The target is a HEAT repeat domain-containing protein from Planctomycetales, or possibly one domain of it. Its binding site is mostly helical and mixes acidic and polar side chains with hydrophobic patches. The binder is a 125-residue nanobody, numbered sequentially along its chain. All structures and outcomes here come from computed models of the complex, not from measurement.

Target sequence: MPTLDEIKDTLWLYSTHQQNPSQVDEAHAALNGFGDLVIDGLIWGLQHSNIDLKLLALQLLQENFDDAKRALPAVRALITDDEDRLVRVTAINTLNVMGDSSCDLIPLLSPRLESDDDFERFLAAANLWRSSRSEDAYVVLRRESAQEGSPLAVMADDFLKNS

Starting binder: QVQLVESGGGSVQAGGSLRLSCVASGDTDKIRATGWFRQAPGKEREGVAALDRRDGFSYYADSVKGRFTVSLDNAKNTVYLQMNSLKPEDTALYYCAAHRFSILDPLLARYWAYWGQGTQVTVSA

The two are predicted to dock like this:
Amino acid sequence: MPTLDEIKDTLWLYSTHQQNPSQVDEAHAALNGFGDLVIDGLIWGLQHSNIDLKLLALQLLQENFDDAKRALPAVRALITDDEDRLVRVTAINTLNVMGDSSCDLIPLLSPRLESDDDFERFLAAANLWRSSRSEDAYVVLRRESAQEGSPLAVMADDFLKNS
Amino acid sequence: QVQLVESGGGSVQAGGSLRLSCVASGDTDKIRATGWFRQAPGKEREGVAALDRRDGFSYYADSVKGRFTVSLDNAKNTVYLQMNSLKPEDTALYYCAAHRFSILDPLLARYWAYWGQGTQVTVSA
């Protein structure tokens, strides 16, 4: 049976060798074999100071591990002004993929509607529209859907029609 | 193991077109996203275009928007890069890449695990 320390070591190795296919494949296969403790390791990774480890933990949570929703409080904690932009945007996407749509997200995500980052704005708006029908989120989604050439325009239009 | 093989490179005059292909083989159900990167001599590798297989959406560098199109043929596990209105500045070694996760910043090379050997594109004035 794996220990939490073995899971942490595996996550660290994965995060530092992401361009090495054999290391990535081995580490990923090991994580799939760790059972319930993998979520504890992912929470540790989300709380770590290393950006690449945070990003890896967020991306792994999108793969529907059992009991993954237990990590949602740690994912939400990454959505702050002083966090790395890519970590923050990836955290918002991870909430969306995991289906986190609680009304408690309004104060957390509403400031992200003003972001200079197109993905951050869209992802926050998508969540807030689905979870609370936020009028500010609707305005963002409508504006994005009207922009010719925007990679997000089709996603925004589809989301408005099917949510 | 995932293997990526590019083809379709060559020499063309400015204003011309080329279509690159990238065939994926092996454990291709592990692939969530594919992308095209390029590296000119003495320069850093830069993202050109990417496609997220789950969402079907495409991403492009500003320098190629409107000229390049990425597309996917799922039945053949093949990603294409159609390059129109080619400029000498597009001369580079073009790499196909694949990624296991959803793309949020698809034009950054450091997170892509699977890479092809590259195919040369040369655009003469």

At the start, the binder's CDR3 loop supplies most contacts, including salt bridges from Arg100 to target Asp25 and from Arg110 to target Asp52. In CDR2, Phe57 and Tyr59 rest on target Met155 and Phe119, respectively.

The complex with the binder bearing p.Ser58Ala + p.Arg100Gln + p.Phe101Leu is likely far looser than with the starting design, which remains the running best. No reliable pose emerges. Neutral glutamine cannot keep the salt bridge to target Asp25, which is one plausible cause.

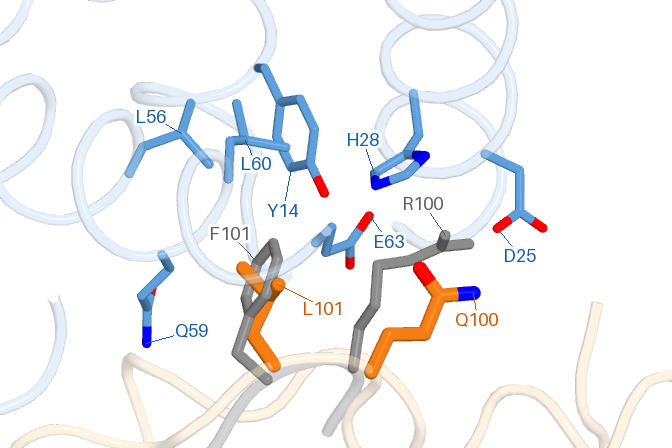
Binder p.Phe101Leu + p.Arg100Gln overlaid on the earlier pose near target Tyr14, Asp25 and His28, with old side chains gray, new ones orange and target residues blue. These views use one predicted model apiece and draw its polar contacts as dashes; a bond that most other predictions lack is treated as absent in the text.

Here's what p.Arg54Gly + p.Tyr59Glu + p.Arg110Leu does to this binder: it sharply lowers predicted affinity and leaves the pose uncertain. Leucine cannot pair with target Asp52, and glutamate puts a charge where a ring met target Phe119. Either could be costly.

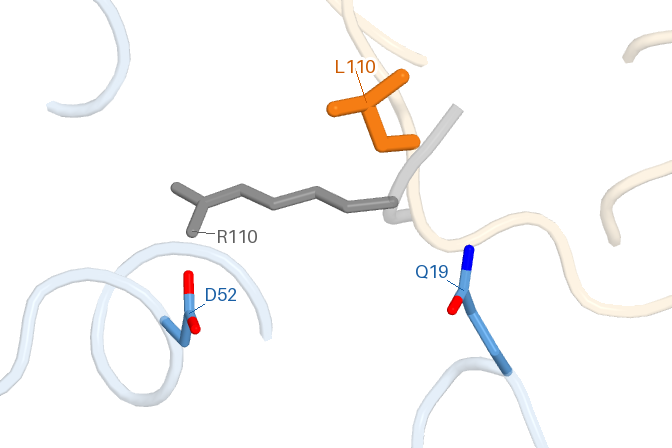
Binder p.Arg110Leu overlaid on the earlier pose near target Gln19 and Asp52.

The pair p.Phe101Leu + p.Arg110Lys greatly strengthens predicted binding and becomes the running best. Leu101 keeps most of phenylalanine's contacts, trading target Leu56 for His28, while Lys110 preserves the bridge to target Asp52. Binder Arg32 and Arg54 gain hydrogen bonds to target Gln62, and Arg54 also pairs with target Glu63. Leu101 alone therefore seems unlikely to explain the first variant's loss.

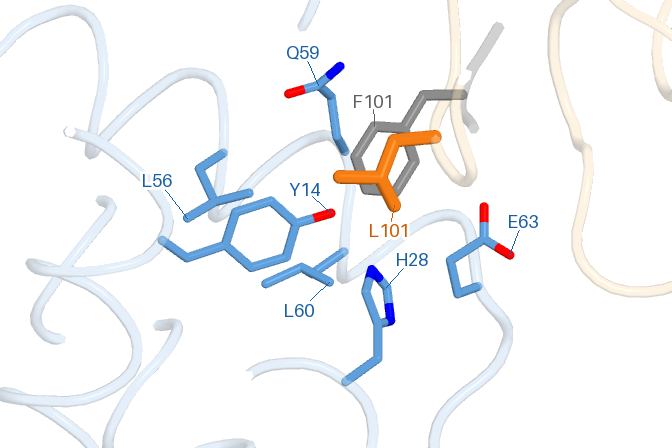
Binder p.Phe101Leu among target Tyr14, His28, Leu56 and Leu60.

With p.Thr34Met + p.Trp112Tyr, the complex is likely about as tight as with the running best, so neither substitution is kept. Binder position 34 has no lasting target contact, and either ring at 112 only grazes target Gln18 and Gln19.

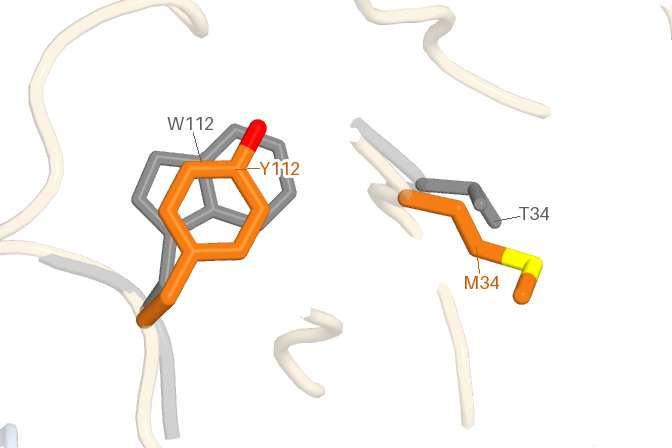
Binder p.Trp112Tyr + p.Thr34Met, with no target residue near enough to draw.

Introducing p.Ser102Phe + p.Ala109Ser lowers predicted affinity. Phe102 retains a backbone hydrogen bond to target Gln59 but lacks the hydroxyl that reached Gln62, and binder Arg32 and Arg54 lose bridges to target Glu63. A backbone hydrogen bond from Ser109 to target Gln19 apparently does not compensate.

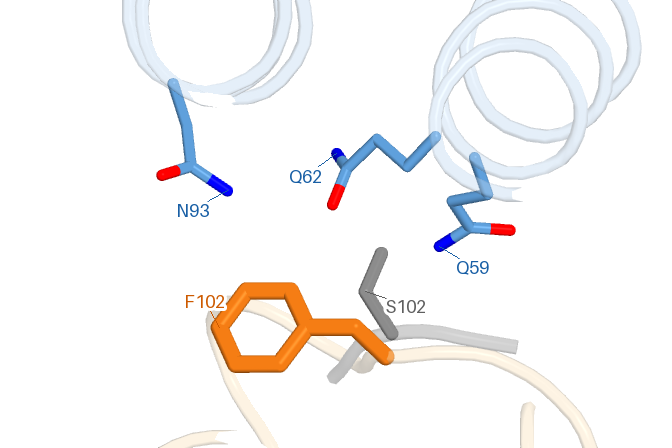
Binder p.Ser102Phe near target Gln59, Gln62 and Asn93.

The combination p.Arg100Lys + p.Leu104Lys + p.Tyr111Arg greatly weakens predicted binding, with no dependable pose. Leu104 lay against target Leu55, Gln59 and Thr90, and Tyr111 hydrogen-bonded to target Asp52. Flexible, charged replacements may fit these places poorly.

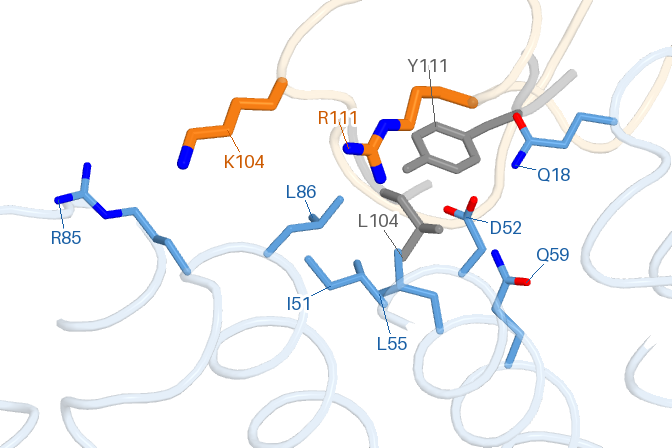
Binder p.Tyr111Arg + p.Leu104Lys near target Asp52, Leu55 and Leu86.

With p.Ile31Leu + p.Ser58Thr + p.Pro106Ala, the complex is likely tighter, and all three join the running best. Their own contacts explain little: Leu31 has no steady partner, Thr58 skims target Pro151 as serine did, and Ala106 just reaches target Leu86. The benefit may be indirect, since binder Arg54 engages target Gln62 more fully.

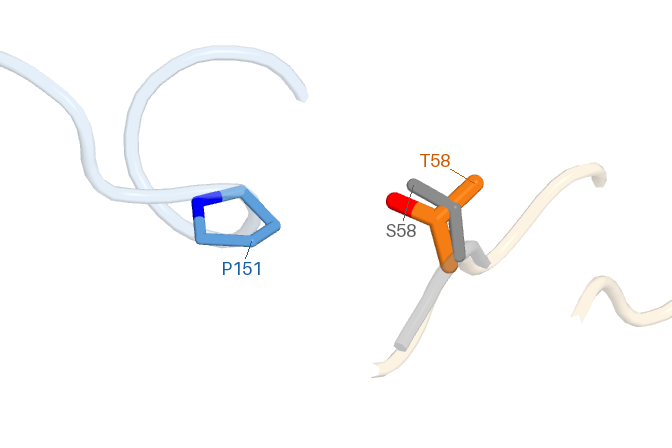
Binder p.Ser58Thr beside target Pro151.

Here's what p.Phe57Ser + p.Tyr111Lys does: it sharply lowers predicted affinity, and the binder cannot be placed with confidence. Serine is probably too small and polar to cover target Phe119, Phe122, Leu123 and Met155 as Phe57 did. Lysine also lacks the ring that lay against target Asp52 and Leu55.

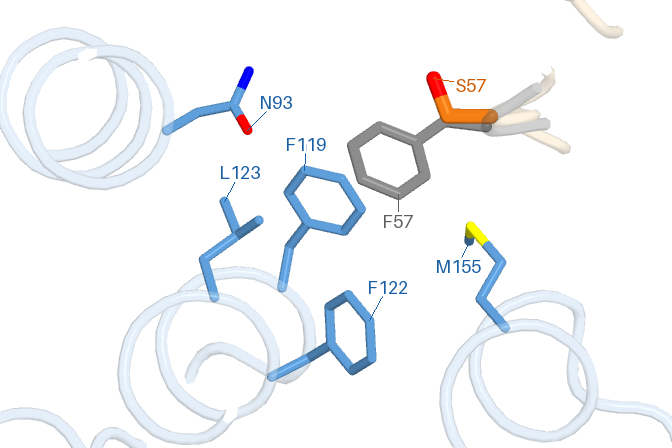
Binder p.Phe57Ser overlaid on the earlier pose near target Phe119, Phe122, Leu123 and Met155.

The pair p.His99Ala + p.Ala109Glu strengthens predicted binding and is carried forward. Ala99 gives up histidine's contacts with target Tyr14 and Val24, though binder Arg100 now meets that valine. Position 109 bonds to target Gln19 through its side chain instead of its backbone, and binder Lys110 adds a backbone hydrogen bond to the same residue. These gains may outweigh the lost histidine.

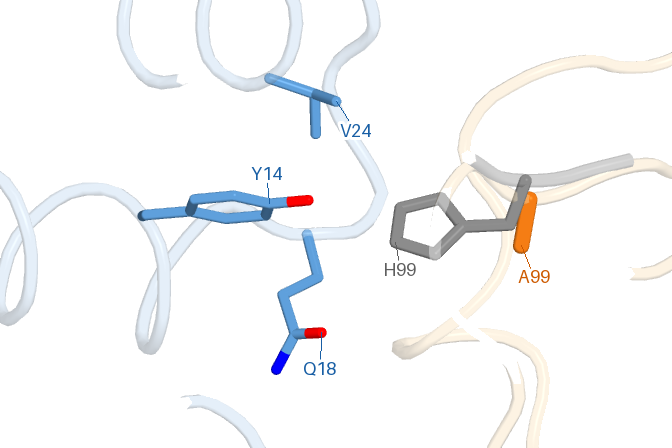
Binder p.His99Ala near target Tyr14, Gln18 and Val24.

The complex carrying p.Ile103Phe + p.Tyr114Leu is likely far looser than with the running best. Phe103 spreads beyond target Leu55 to Gln18, Leu56 and Gln59, while Leu114 stays on target Pro21 but loses the hydrogen bond to Asp25. The missing hydroxyl or crowding by the larger ring could be responsible, so broader contact does not guarantee improvement.

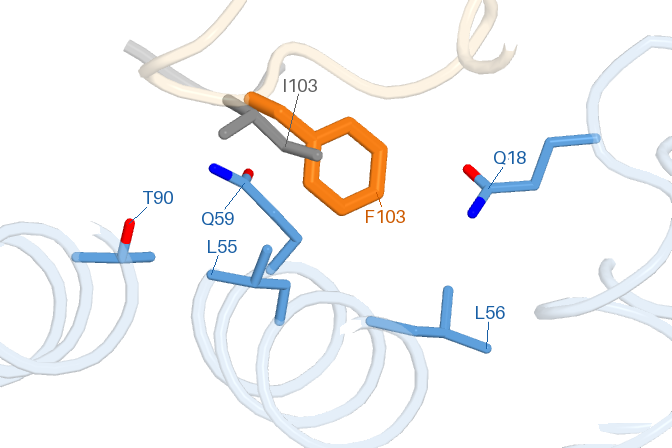
Binder p.Ile103Phe among target Gln18, Leu55, Leu56 and Gln59.

Introducing p.Arg54Lys + p.Leu101Gln + p.Glu109Leu greatly lowers predicted affinity. Lys54 releases target Gln62 and Val97, polar Gln101 retains only target Gln59, and Leu109 leaves target Gln19 for Leu55, Gln59 and Leu86. The whole pose shifts, pulling binder Phe57 off much of its hydrophobic patch.

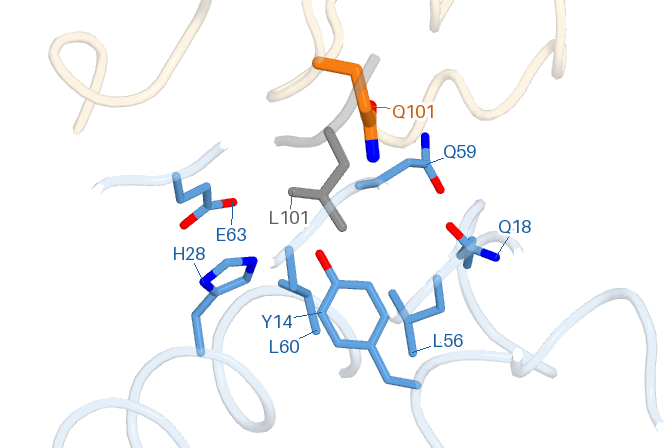
Binder p.Leu101Gln near target Tyr14, His28, Gln59 and Leu60.

Together, p.Arg54Leu + p.Lys110Gln greatly weaken predicted binding. Leucine cannot reproduce arginine's hydrogen bonds to target Gln62, and Gln110 loses both the bridge to target Asp52 and the backbone bond to Gln19. Losing polar anchors in both loops probably explains the drop.

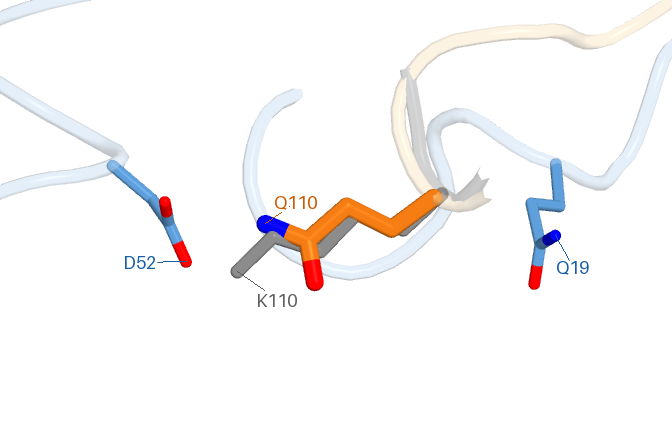
Binder p.Lys110Gln near target Gln19 and Asp52.

With p.Arg54Leu + p.Tyr111His, the complex is likely much looser than with the running best. The bonds from position 54 to target Gln62 disappear again, and histidine, perhaps too short, misses tyrosine's hydrogen bond to target Asp52. Because the previous variant also carries Leu54, that substitution could account for much of both losses.

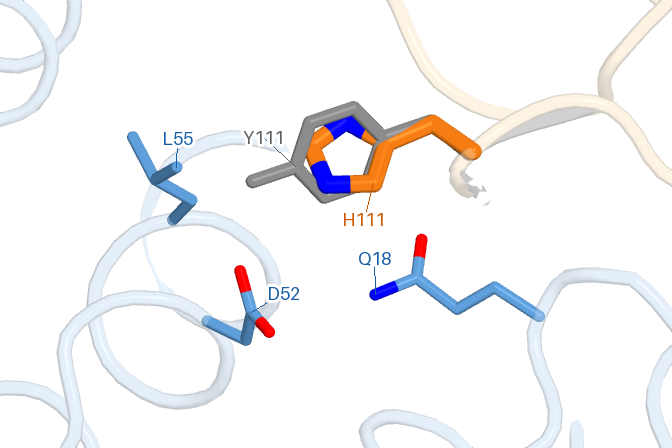
Binder p.Tyr111His near target Gln18, Asp52 and Leu55.

Here's what p.Arg32Lys + p.Ala99Val does: it sharply lowers predicted affinity. Direct contacts do not explain this, since Lys32 gains a bridge to target Glu63 and position 99 still has no steady partner. The loops may be disturbed, as binder Arg54 and Lys110 lose their bonds to the backbones of target Gln62 and Gln19.

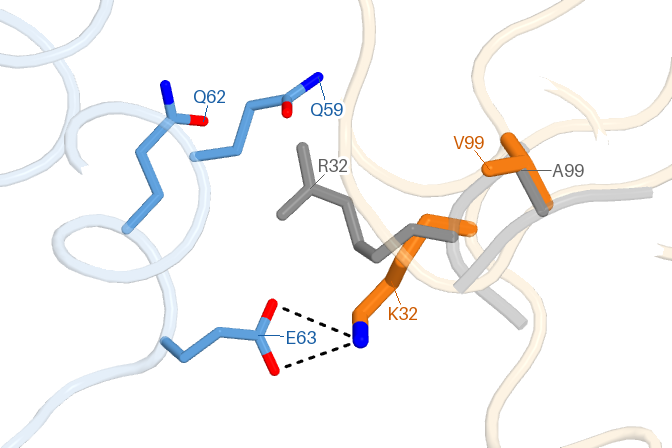
Binder p.Arg32Lys + p.Ala99Val with target Gln59, Gln62 and Glu63.

The combination p.Arg54Ile + p.Phe57Tyr + p.Tyr111Arg greatly weakens predicted binding. Ile54 lets go of target Gln62, and the more polar Tyr57 loses target Phe119 and Leu152. Arg111 forms no bridge to target Asp52 despite its charge, suggesting that tyrosine's geometry matters here.

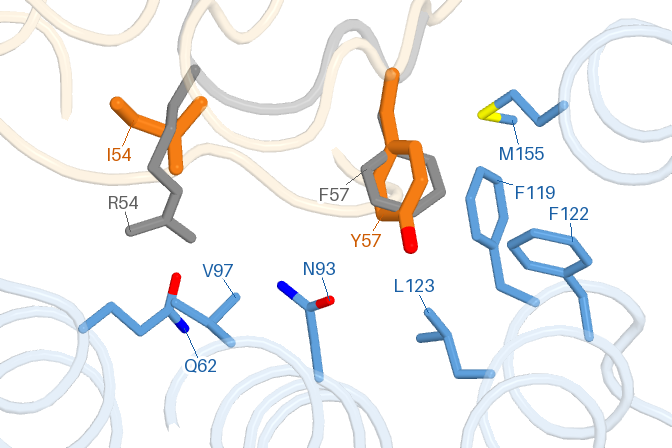
Binder p.Phe57Tyr + p.Arg54Ile near target Gln62, Val97, Phe119 and Phe122.

The complex carrying p.Phe57Ile + p.Glu109Gln is likely far looser than with the running best. Ile57 keeps target Phe119 and Met155 but loses Phe122, Leu123 and Leu152, so hydrophobicity without a broad ring may not suffice. Gln109 bonds to target Gln19 through its backbone instead, and binder Asp105 loses its bridge to target Arg85.

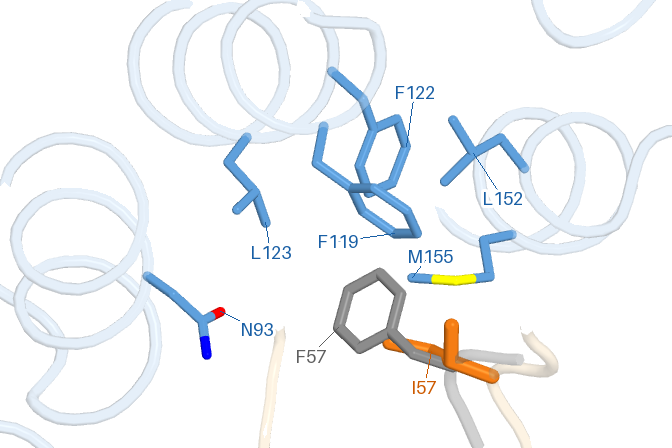
Binder p.Phe57Ile near target Phe119, Phe122, Leu123, Leu152 and Met155.

Introducing p.Arg54Phe + p.Leu104Arg greatly lowers predicted affinity. Phe54 rests on target Gln62 and Val97 but cannot donate arginine's hydrogen bonds. Position 104 moves from target Asn93 and Phe119 to Ile51 and Leu86, nonpolar neighbors that probably suit a charge poorly.

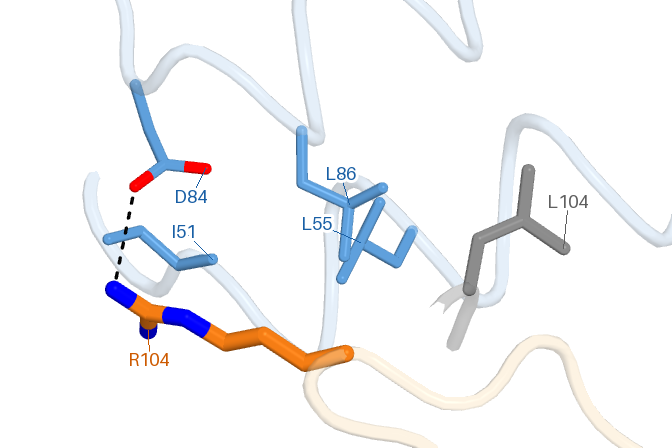
Binder p.Leu104Arg near target Ile51, Leu55 and Leu86, with the old binder overlaid on the new pose.

Together, p.Ile103Val + p.Lys110Arg + p.Tyr114Ser greatly weaken predicted binding and yield no trustworthy pose. Arg110 paired with target Asp52 in the starting design, so suspicion falls more on losing Tyr114's hold on target Pro21 and Asp25, or on shortening Ile103 beside target Leu55.

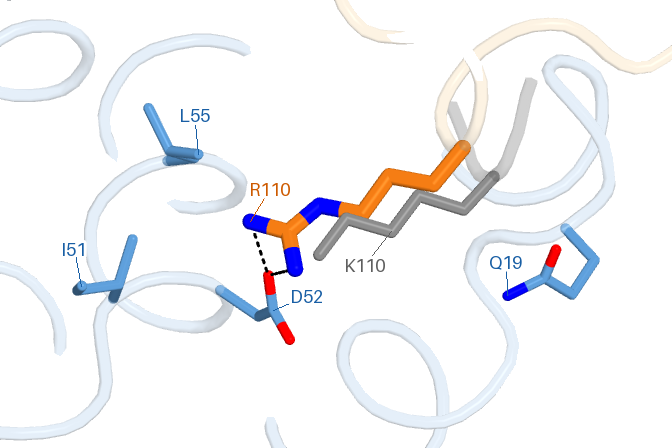
Binder p.Lys110Arg near target Gln19, Ile51, Asp52 and Leu55.

The best design overall carries p.Ile31Leu + p.Ser58Thr + p.His99Ala + p.Phe101Leu + p.Pro106Ala + p.Ala109Glu + p.Arg110Lys. Its interface is confidently modeled, and it is predicted to bind far better than the start.

Final sequence: QVQLVESGGGSVQAGGSLRLSCVASGDTDKLRATGWFRQAPGKEREGVAALDRRDGFTYYADSVKGRFTVSLDNAKNTVYLQMNSLKPEDTALYYCAAARLSILDALLEKYWAYWGQGTQVTVSA

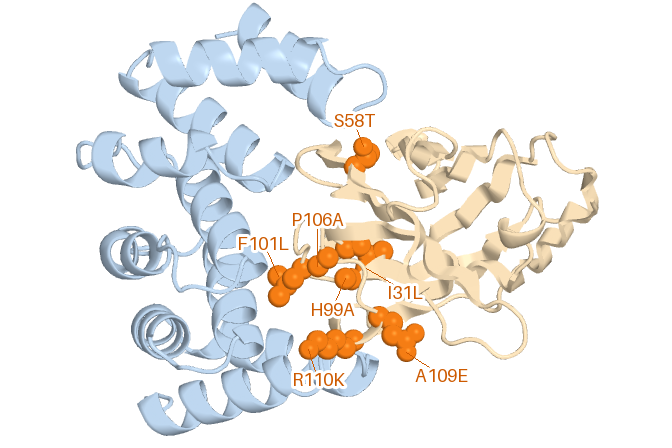
The whole final complex, with the target pale blue, the binder pale orange and side chains that differ from the start as orange spheres.

Because the substitutions come in groups, preferences at single positions remain inferences. In the binder's CDR2, the predictions favor Phe57 across the hydrophobic patch around target Phe119, Phe122 and Met155, with Tyr59 alongside and Arg54 donating hydrogen bonds to target Gln62. In CDR3, they favor medium-sized aliphatic side chains at 101, 103 and 104, and a small one at 99. Around these, they favor well-placed polar partners: Arg100 and Tyr114 for target Asp25, Lys110 and Tyr111 for target Asp52, and Glu109 for target Gln19.

On the binder, the predictions argue against replacing Arg54 or Phe57, removing the positive charge at 100 or 110, adding bulk at 102, making 101 polar or 104 charged, and giving up the tyrosines at 111 and 114, which each supply both packing and a hydrogen bond.